An aspartate on a short helical stretch is the most distinctive residue of this site, a negative charge amid prolines, tyrosines and aliphatic side chains. The target is a pyridoxamine 5'-phosphate oxidase N-terminal domain-containing protein from Actinomycetes, and the binder is a helical minibinder of 82 residues.

Target sequence: MTADHLATHARDLLAANRYLTLGTVDPDGRPWTTPVYFASAGLREFYWTSQTDALHSRNLAERPQVSLVVFDSTVLPFHGRAVYATATASELAGEELDRGLRAYPARGDRNAVALTRDDVTGPSPYRLYRATATDVWVLCPRPPRQPCPLHAIDRDHRARVDLDAAPAPGGG

Starting binder sequence: MSREEEIEEFLAYLMGWARVAVKQGSMSPKEVLRDMFRRARRRIKDPELQRRAMRKLARDFRRFLKKHGYDTSEAEDLIREV

Modelled complex:
Amino acid sequence: MTADHLATHARDLLAANRYLTLGTVDPDGRPWTTPVYFASAGLREFYWTSQTDALHSRNLAERPQVSLVVFDSTVLPFHGRAVYATATASELAGEELDRGLRAYPARGDRNAVALTRDDVTGPSPYRLYRATATDVWVLCPRPPRQPCPLHAIDRDHRARVDLDAAPAPGGG
Amino acid sequence: MSREEEIEEFLAYLMGWARVAVKQGSMSPKEVLRDMFRRARRRIKDPELQRRAMRKLARDFRRFLKKHGYDTSEAEDLIREV
């Protein structure tokens, strides 16, 4: 088991799940959690839309450091898998908005309808947001109730994903 | 800002909201139009301005639905009422 396997595992989880859970901090320093439909670009960039007056939108405007998790809630106990990240989030404008609109909604999602610039600018209450990850982890893959192959640790633990590693070689 | 400019900004806000709500599937076109009408009636008390605003919302929303291939049948009853 190598570092590229962790990055591949993370990519597979992001591709298989439609929602991330976003963690923000309100003005009183209290945590706030919000599920949002997302698209990702690699392991570093996560996009979603929200109204600007939503609490998580207002929170990140004042405190852009956020956290997120993507997890599969349909697996049996002891088969847990998740991607975690710490990130900086912002509302997109200009060239970065154009790039985000090409990535969002997630490619290949049935019934997803593309947003235009007008949908997320100007008088619209909606904007497009991006979180850019500073660190990414996965719940380290391991067989149920057995040590993980990578570390021989017989409990759940997070393994850091090397964001600077080259993508694993593929057929394409 | 004039009263008419304020109304124009408000209607543009409502249409931006409405387009995204329909595109994301969170509300049906009928529910969206009904909500826009409710919010326009609450915000605009002058009867003539209110009628013009609701007709503009109905026209713009119908155009949006047709442009993107959405079913307009459920919203048509509400549109006829303005």
């Amino acid at each position: 088991m190598t570092a590229d396997h962790l990055a591949t595992h993370a990519r597979d989880l992001l591709a298989a799940n439609r929602y991330l859970t976003l963690g923000t901090v309100d003005p009183d320093g209290r945590p706030w959690t919000t599920p949002v439909y997302f698209a990702s670009a690699g392991l570093r960039e996560f996009y979603w839309t929200s109204q600007t007056d939503a609490l998580h939108s207002r929170n990140l405007a004042e405190r852009p450091q956020v956290s997120l998790v993507v997890f599969d809630s349909t697996v049996l106990p002891f088969h847990g898998r998740a991607v975690y990240a710490t990130a900086t989030a912002s509302e997109l404008a200009g060239e970065e908005l154009d790039r985000g609109l090409r990535a969002y909604p997630a490619r290949g999602d049935r019934n997803a309808v593309a947003l235009t610039r007008d949908d997320v600018t100007g008088p619209s209450p909606y904007r497009l947001y991006r979180a850019t990850a500073t660190d990414v982890w996965v719940l380290c893959p391991r067989p149920p109730r057995q040590p993980c192959p990578l570390h021989a640790i017989d409990r759940d633990h997070r393994a850091r994903v090397d964001l600077d590693a080259a993508p694993a070689p593929g057929g394409g | 800002m004039s009263r008419e400019e304020e109304i124009e900004e408000f209607l543009a806000y409502l249409m931006g909201w409405a387009r995204v709500a329909v595109k994301q599937g969170s509300m049906s076109p009928k529910e969206v139009l009904r909500d826009m009408f409710r919010r326009a009636r609450r915000r605009i008390k002058d009867p003539e301005l209110q009628r013009r605003a609701m007709r503009k919302l109905a026209r713009d929303f119908r155009r949006f639905l047709k442009k993107h291939g959405y079913d307009t049948s459920e919203a048509e009853d509400l549109i006829r009422e303005v």

That aspartate is target D119, and the starting binder approaches it with helix 1. Binder R19 and K23 form salt bridges to it, while V20 rests against both D119 and target Y126. Earlier in the helix, A12, Y13 and W17 cover the target's P123, P125 and Y126. At the other end, binder Q24 hydrogen-bonds to target T49.

All structures and binding effects here are computed predictions, with no experimental measurement behind them. Each trial is compared with the baseline, the best design up to that point.

## Trial 1: R19Q/Q24E

R19Q/Q24E, both in helix 1, causes a large predicted loss of binding. In the baseline, binder R19 pairs with target D119 and hydrogen-bonds to the D118 backbone, while Q24 bonds to target T49. The variant cannot be placed reliably, so its contacts are unknown. Removing a positive charge and adding a negative one plausibly suits this acidic patch poorly, but the edits cannot be judged separately. Neither is kept.

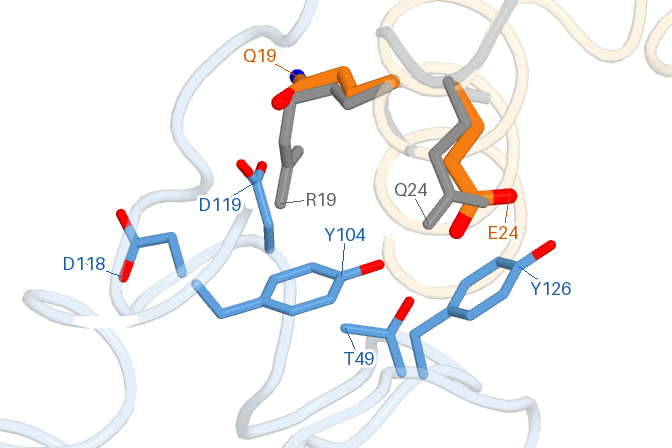
R19Q/Q24E laid onto the baseline pose near target T49, D118 and D119, with old side chains gray, new ones orange and target residues blue. The close-ups each come from a single predicted structure, whose polar contacts are dashed; the text goes by what most predictions agree on, which may be fewer bonds.

## Trial 2: Y13L/Y70F

With Y13L/Y70F, predicted affinity falls sharply. Binder Y13 in helix 1 originally lies against target P125, and Y70, in a binder loop, grazes target V113. No dependable bound arrangement emerges afterward. Branched leucine may fit the proline less well than tyrosine does, though this pairing cannot establish which edit is responsible. The starting design remains the baseline.

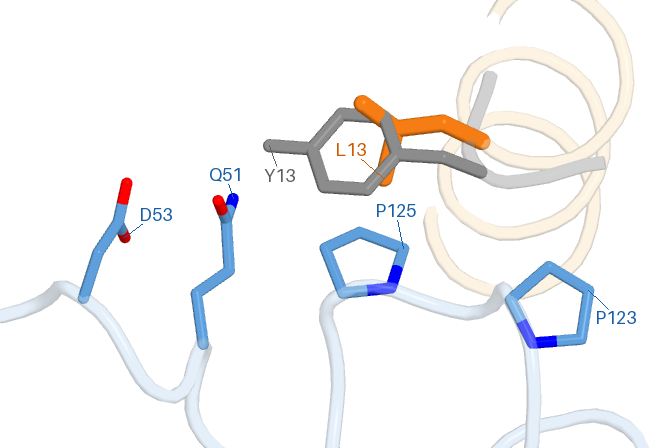
Y13L beside target Q51, D53, P123 and P125.

## Trial 3: Y13E/Y70L

Y13E/Y70L leaves predicted binding essentially unchanged. Binder E13 still meets target P125, presumably through its methylene groups, so that contact does not require a ring. L70 makes no lasting contact, but binder H68 now settles against target V113 and may compensate. The edits are not adopted.

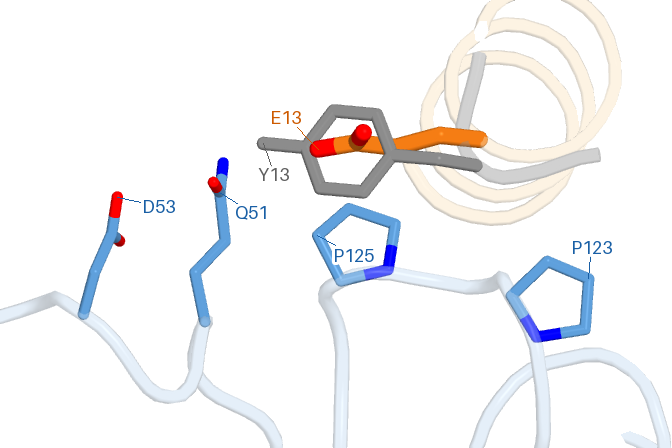
Y13E with target Q51, D53, P123 and P125.

## Trial 4: A12K/Y70E

After A12K/Y70E, predicted binding is greatly reduced. Binder A12 in helix 1 normally sits against target P123, and Y70 brushes target V113; the variant has no trustworthy placement. Both edits put a charge beside a nonpolar side chain, where shedding water may be costly, and either could account for the loss. Both are discarded.

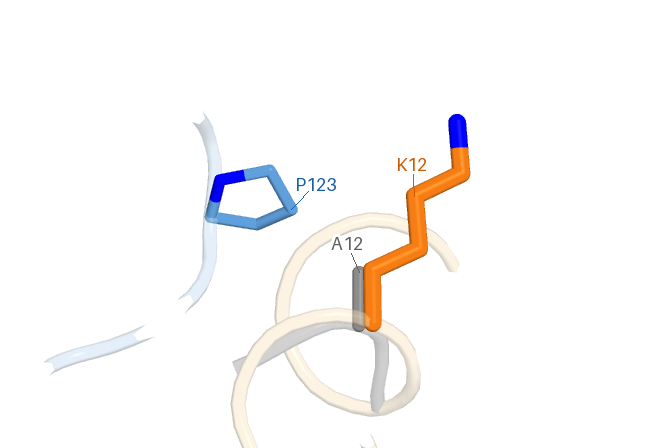
A12K next to target P123.

## Trial 5: R3E/H68N

Predicted affinity rises with R3E/H68N. Binder position 3, early in helix 1, has no persistent target contact in either form. In helix 3, N68 lightly touches target V113, which the baseline's H68 does not steadily reach. So faint a contact hardly explains the gain, and neither edit can be credited alone. Both enter the baseline.

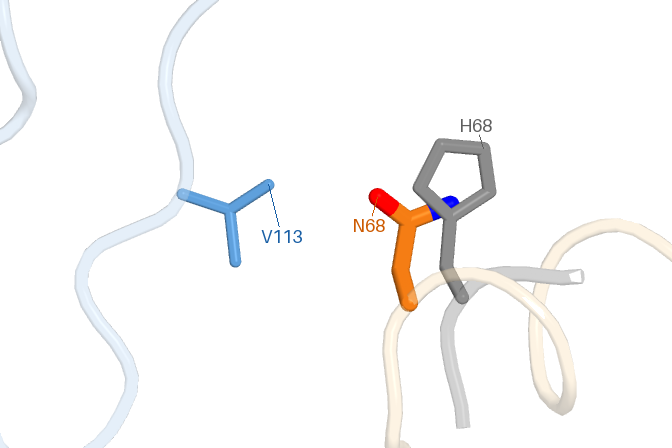
H68N near target V113.

## Trial 6: V20K

V20K, in helix 1, brings a large predicted loss. Binder V20 nestles against target D119 and Y126, and with lysine there the complex no longer takes a reliable shape. A nearby aspartate might seem to invite a positive charge, but this spot probably needs a compact nonpolar group, and binder R19 and K23 already engage the carboxylate. Valine stays.

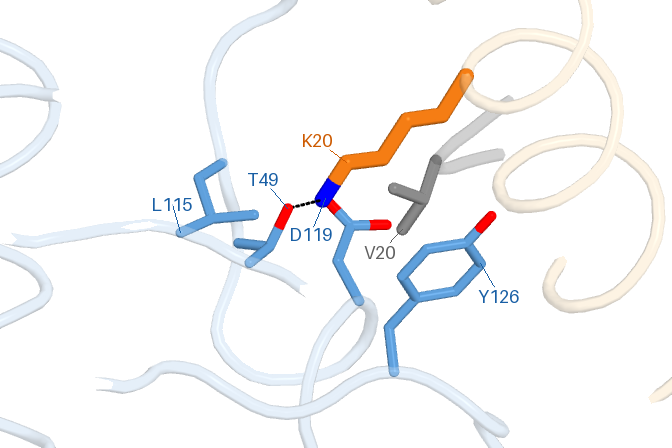
V20K among target T49, L115, D119 and Y126.

## Trial 7: R19K

Predicted affinity decreases steeply with R19K. Binder R19 links the target's D119 side chain and D118 backbone, whereas the lysine variant finds no credible binding position. Charge is preserved, so the likely difference is arginine's longer reach and its flat guanidinium group, which donates hydrogen bonds in several directions. This also makes R19Q a plausible contributor in trial 1. Arginine is retained.

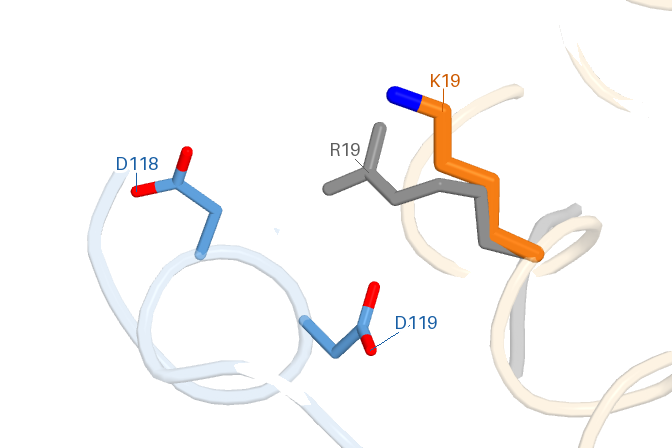
R19K facing target D118 and D119.

## Trial 8: R42K/Y70F

R42K/Y70F improves predicted binding. Binder position 42, in helix 2, has no stable target contact before or after. F70 rests firmly on target V113, which tyrosine only skims, and binder Q24 gains a hydrogen bond to target Y104.

Losing the hydroxyl may let the ring fit the valine better, although R42K could contribute indirectly. Y70F is evidently tolerated here, which shifts suspicion for trial 2 toward Y13L. R42K and Y70F are carried forward.

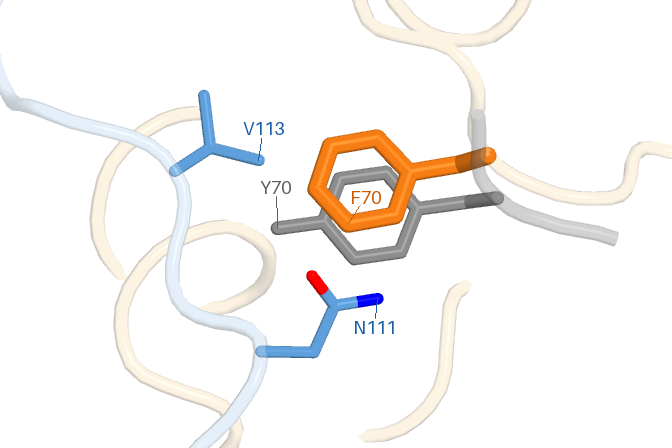
Y70F alongside target N111 and V113.

## Trial 9: R52K

R52K makes no appreciable difference to predicted affinity. Neither residue at this helix 3 position engages the target consistently, which probably explains why the exchange that is so costly at binder position 19 is harmless here. The baseline keeps R52.

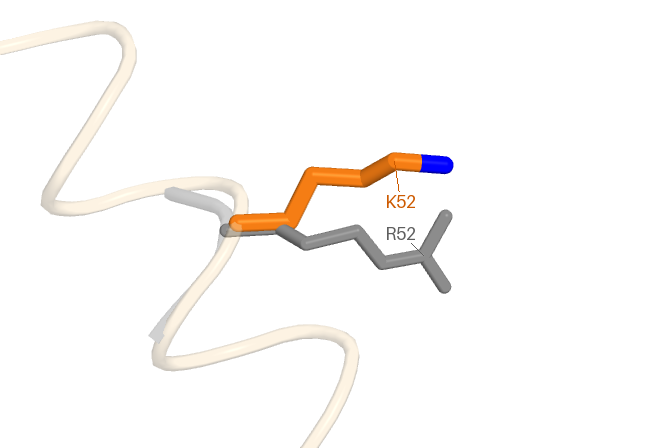
R52K, with no target residue close enough to draw.

## Trial 10: A21V

A21V yields a predicted gain. Alanine at this helix 1 position makes no sustained target contact, while valine reaches target Y126, already flanked by binder W17 and V20. The extra methyl groups likely fill space beside the ring and extend the nonpolar interface. The gain belongs to this edit alone, and V21 joins the baseline.

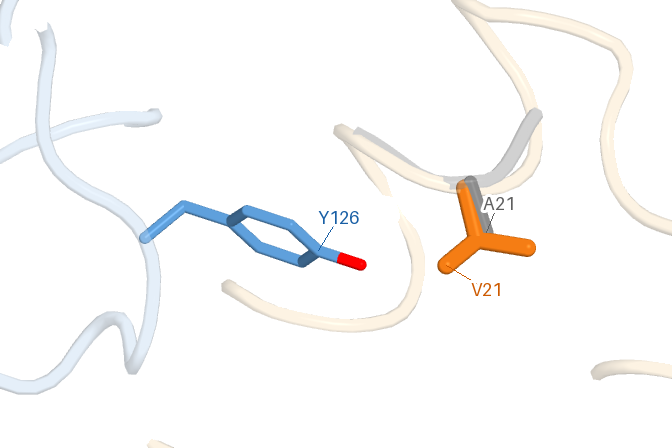
A21V beside target Y126.

## Trial 11: F10Y/K66E

Predicted binding holds about level with F10Y/K66E. Binder positions 10, in helix 1, and 66, in helix 3, lack regular target contacts in both designs. That is consistent with an added hydroxyl and a charge reversal having little net effect. Neither edit is taken up.

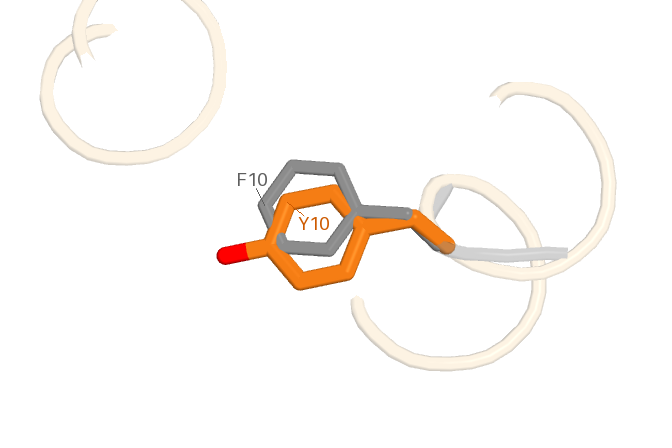
F10Y, with no target residue within drawing distance.

## Trial 12: Y13E/Q24N

Y13E/Q24N lowers predicted affinity. Binder E13 preserves the contact with target P125. N24, however, only brushes target T49, where Q24 hydrogen-bonds to both T49 and Y104. Asparagine carries the same amide on a shorter stem, so insufficient reach is a reasonable explanation, though Y13E may share the cost. The baseline stands.

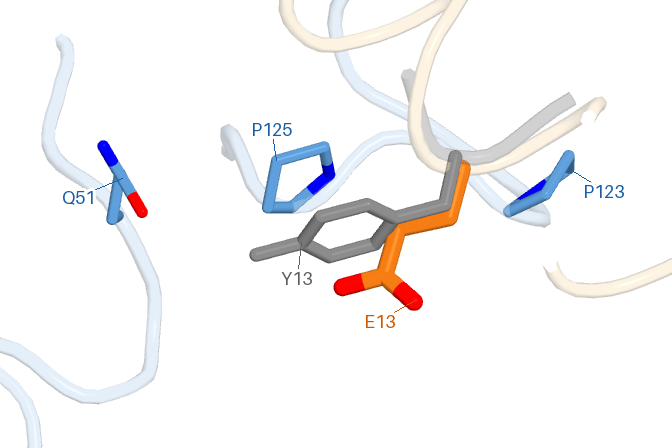
Y13E near target Q51, P123 and P125.

## Trial 13: W17H/K23L

With W17H/K23L, both in helix 1, predicted binding is severely reduced. In the baseline, binder W17 spans target P125 and Y126. Binder K23 runs along target V113 and L115, hydrogen-bonds to the A114 backbone and pairs with D119. The variant's position on the target is too uncertain to describe. Histidine offers less nonpolar surface, and leucine cannot make lysine's polar bonds, so either edit could be damaging. Both are dropped.

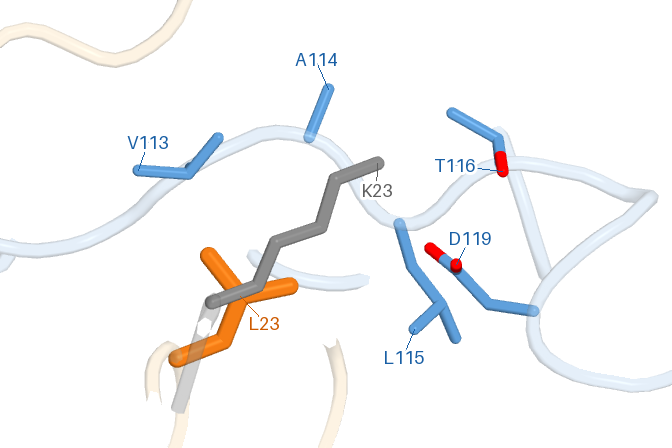
K23L beside target V113, A114, L115, T116 and D119.

## Trial 14: A12S/N68F

A12S/N68F results in a predicted loss. Binder S12 still contacts target P123, and F68 lies against target V113, as N68 does by this stage. The contacts therefore leave the loss unexplained. A hydroxyl beside proline or a bulky ring near binder F70 might be unfavorable. A12 and N68 remain.

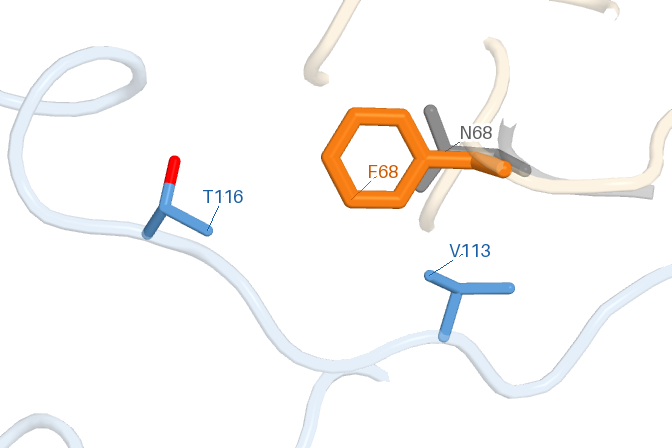
N68F with target V113 and T116.

## Trial 15: A12M/Y13E

Predicted affinity falls with A12M/Y13E. The new residues keep their respective contacts with target P123 and P125, and binder K23 even adds a main-chain hydrogen bond to the backbone of target V113. Nothing in these contacts accounts for the decline. Methionine may be too bulky, or glutamate may carry a cost that is masked in trial 3. Neither edit is kept.

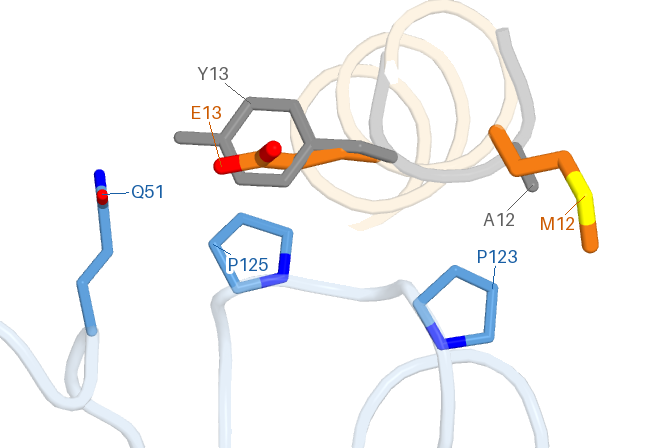
A12M/Y13E opposite target Q51, P123 and P125.

## Trial 16: M54L

After M54L, predicted binding is effectively unchanged. One hydrophobic residue replaces another in binder helix 3, and neither maintains contact with the target. M54 stays in the baseline.

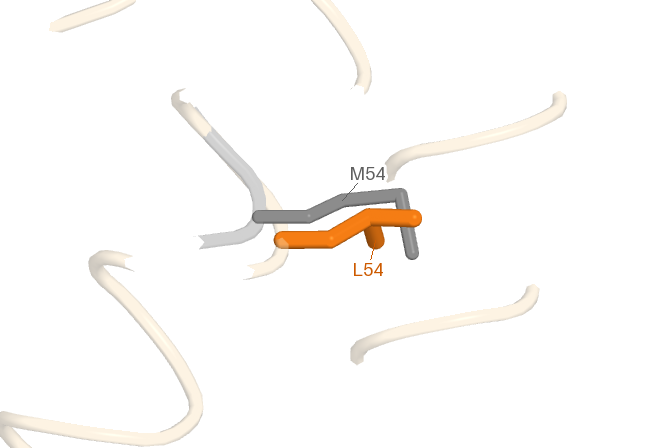
M54L, with no target residue near enough to show.

## The final design

The best design is the baseline established in trial 10. It carries R3E/A21V/R42K/H68N/Y70F, has a confidently modelled interface, and shows a large predicted gain over the start.

Final binder sequence: MSEEEEIEEFLAYLMGWARVVVKQGSMSPKEVLRDMFRRARKRIKDPELQRRAMRKLARDFRRFLKKNGFDTSEAEDLIREV

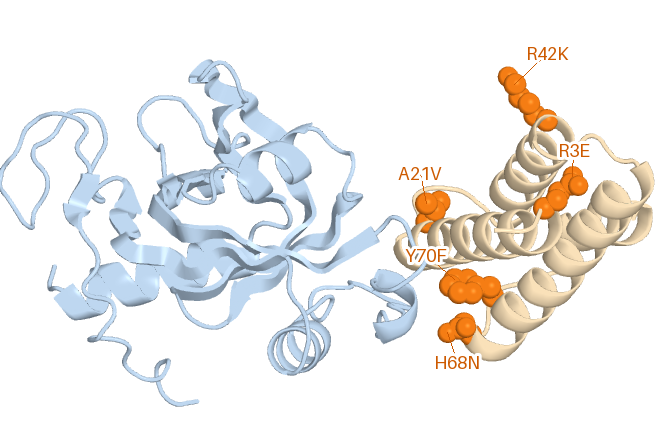
The whole final complex, with the target pale blue, the binder pale orange and side chains that differ from the start as orange spheres.

## What this target wants

The predictions favor a helix that surrounds target D119 with arginine at binder position 19, a compact nonpolar valine at 20 and lysine at 23. Single edits argue strongly against lysine at either 19 or 20. Target Y126 is best covered by binder W17, V20 and V21 together, with valine preferred to alanine at 21.

Support for W17, K23 and the remaining positions comes from paired edits and is less certain. Glutamine at binder position 24 has the length to hydrogen-bond to target T49 and Y104. The favored design meets target P123 and P125 with a small alanine at 12 and tyrosine at 13, and target V113 with asparagine at 68 and a nonpolar phenylalanine at 70.

With the same caution, the predictions discourage charges at binder positions 12 and 70, leucine at 13 or 23, histidine at 17, and a shorter or acidic side chain at 24. Keeping a contact, or even a charge, does not guarantee that predicted affinity is preserved, because reach and shape appear to matter as well.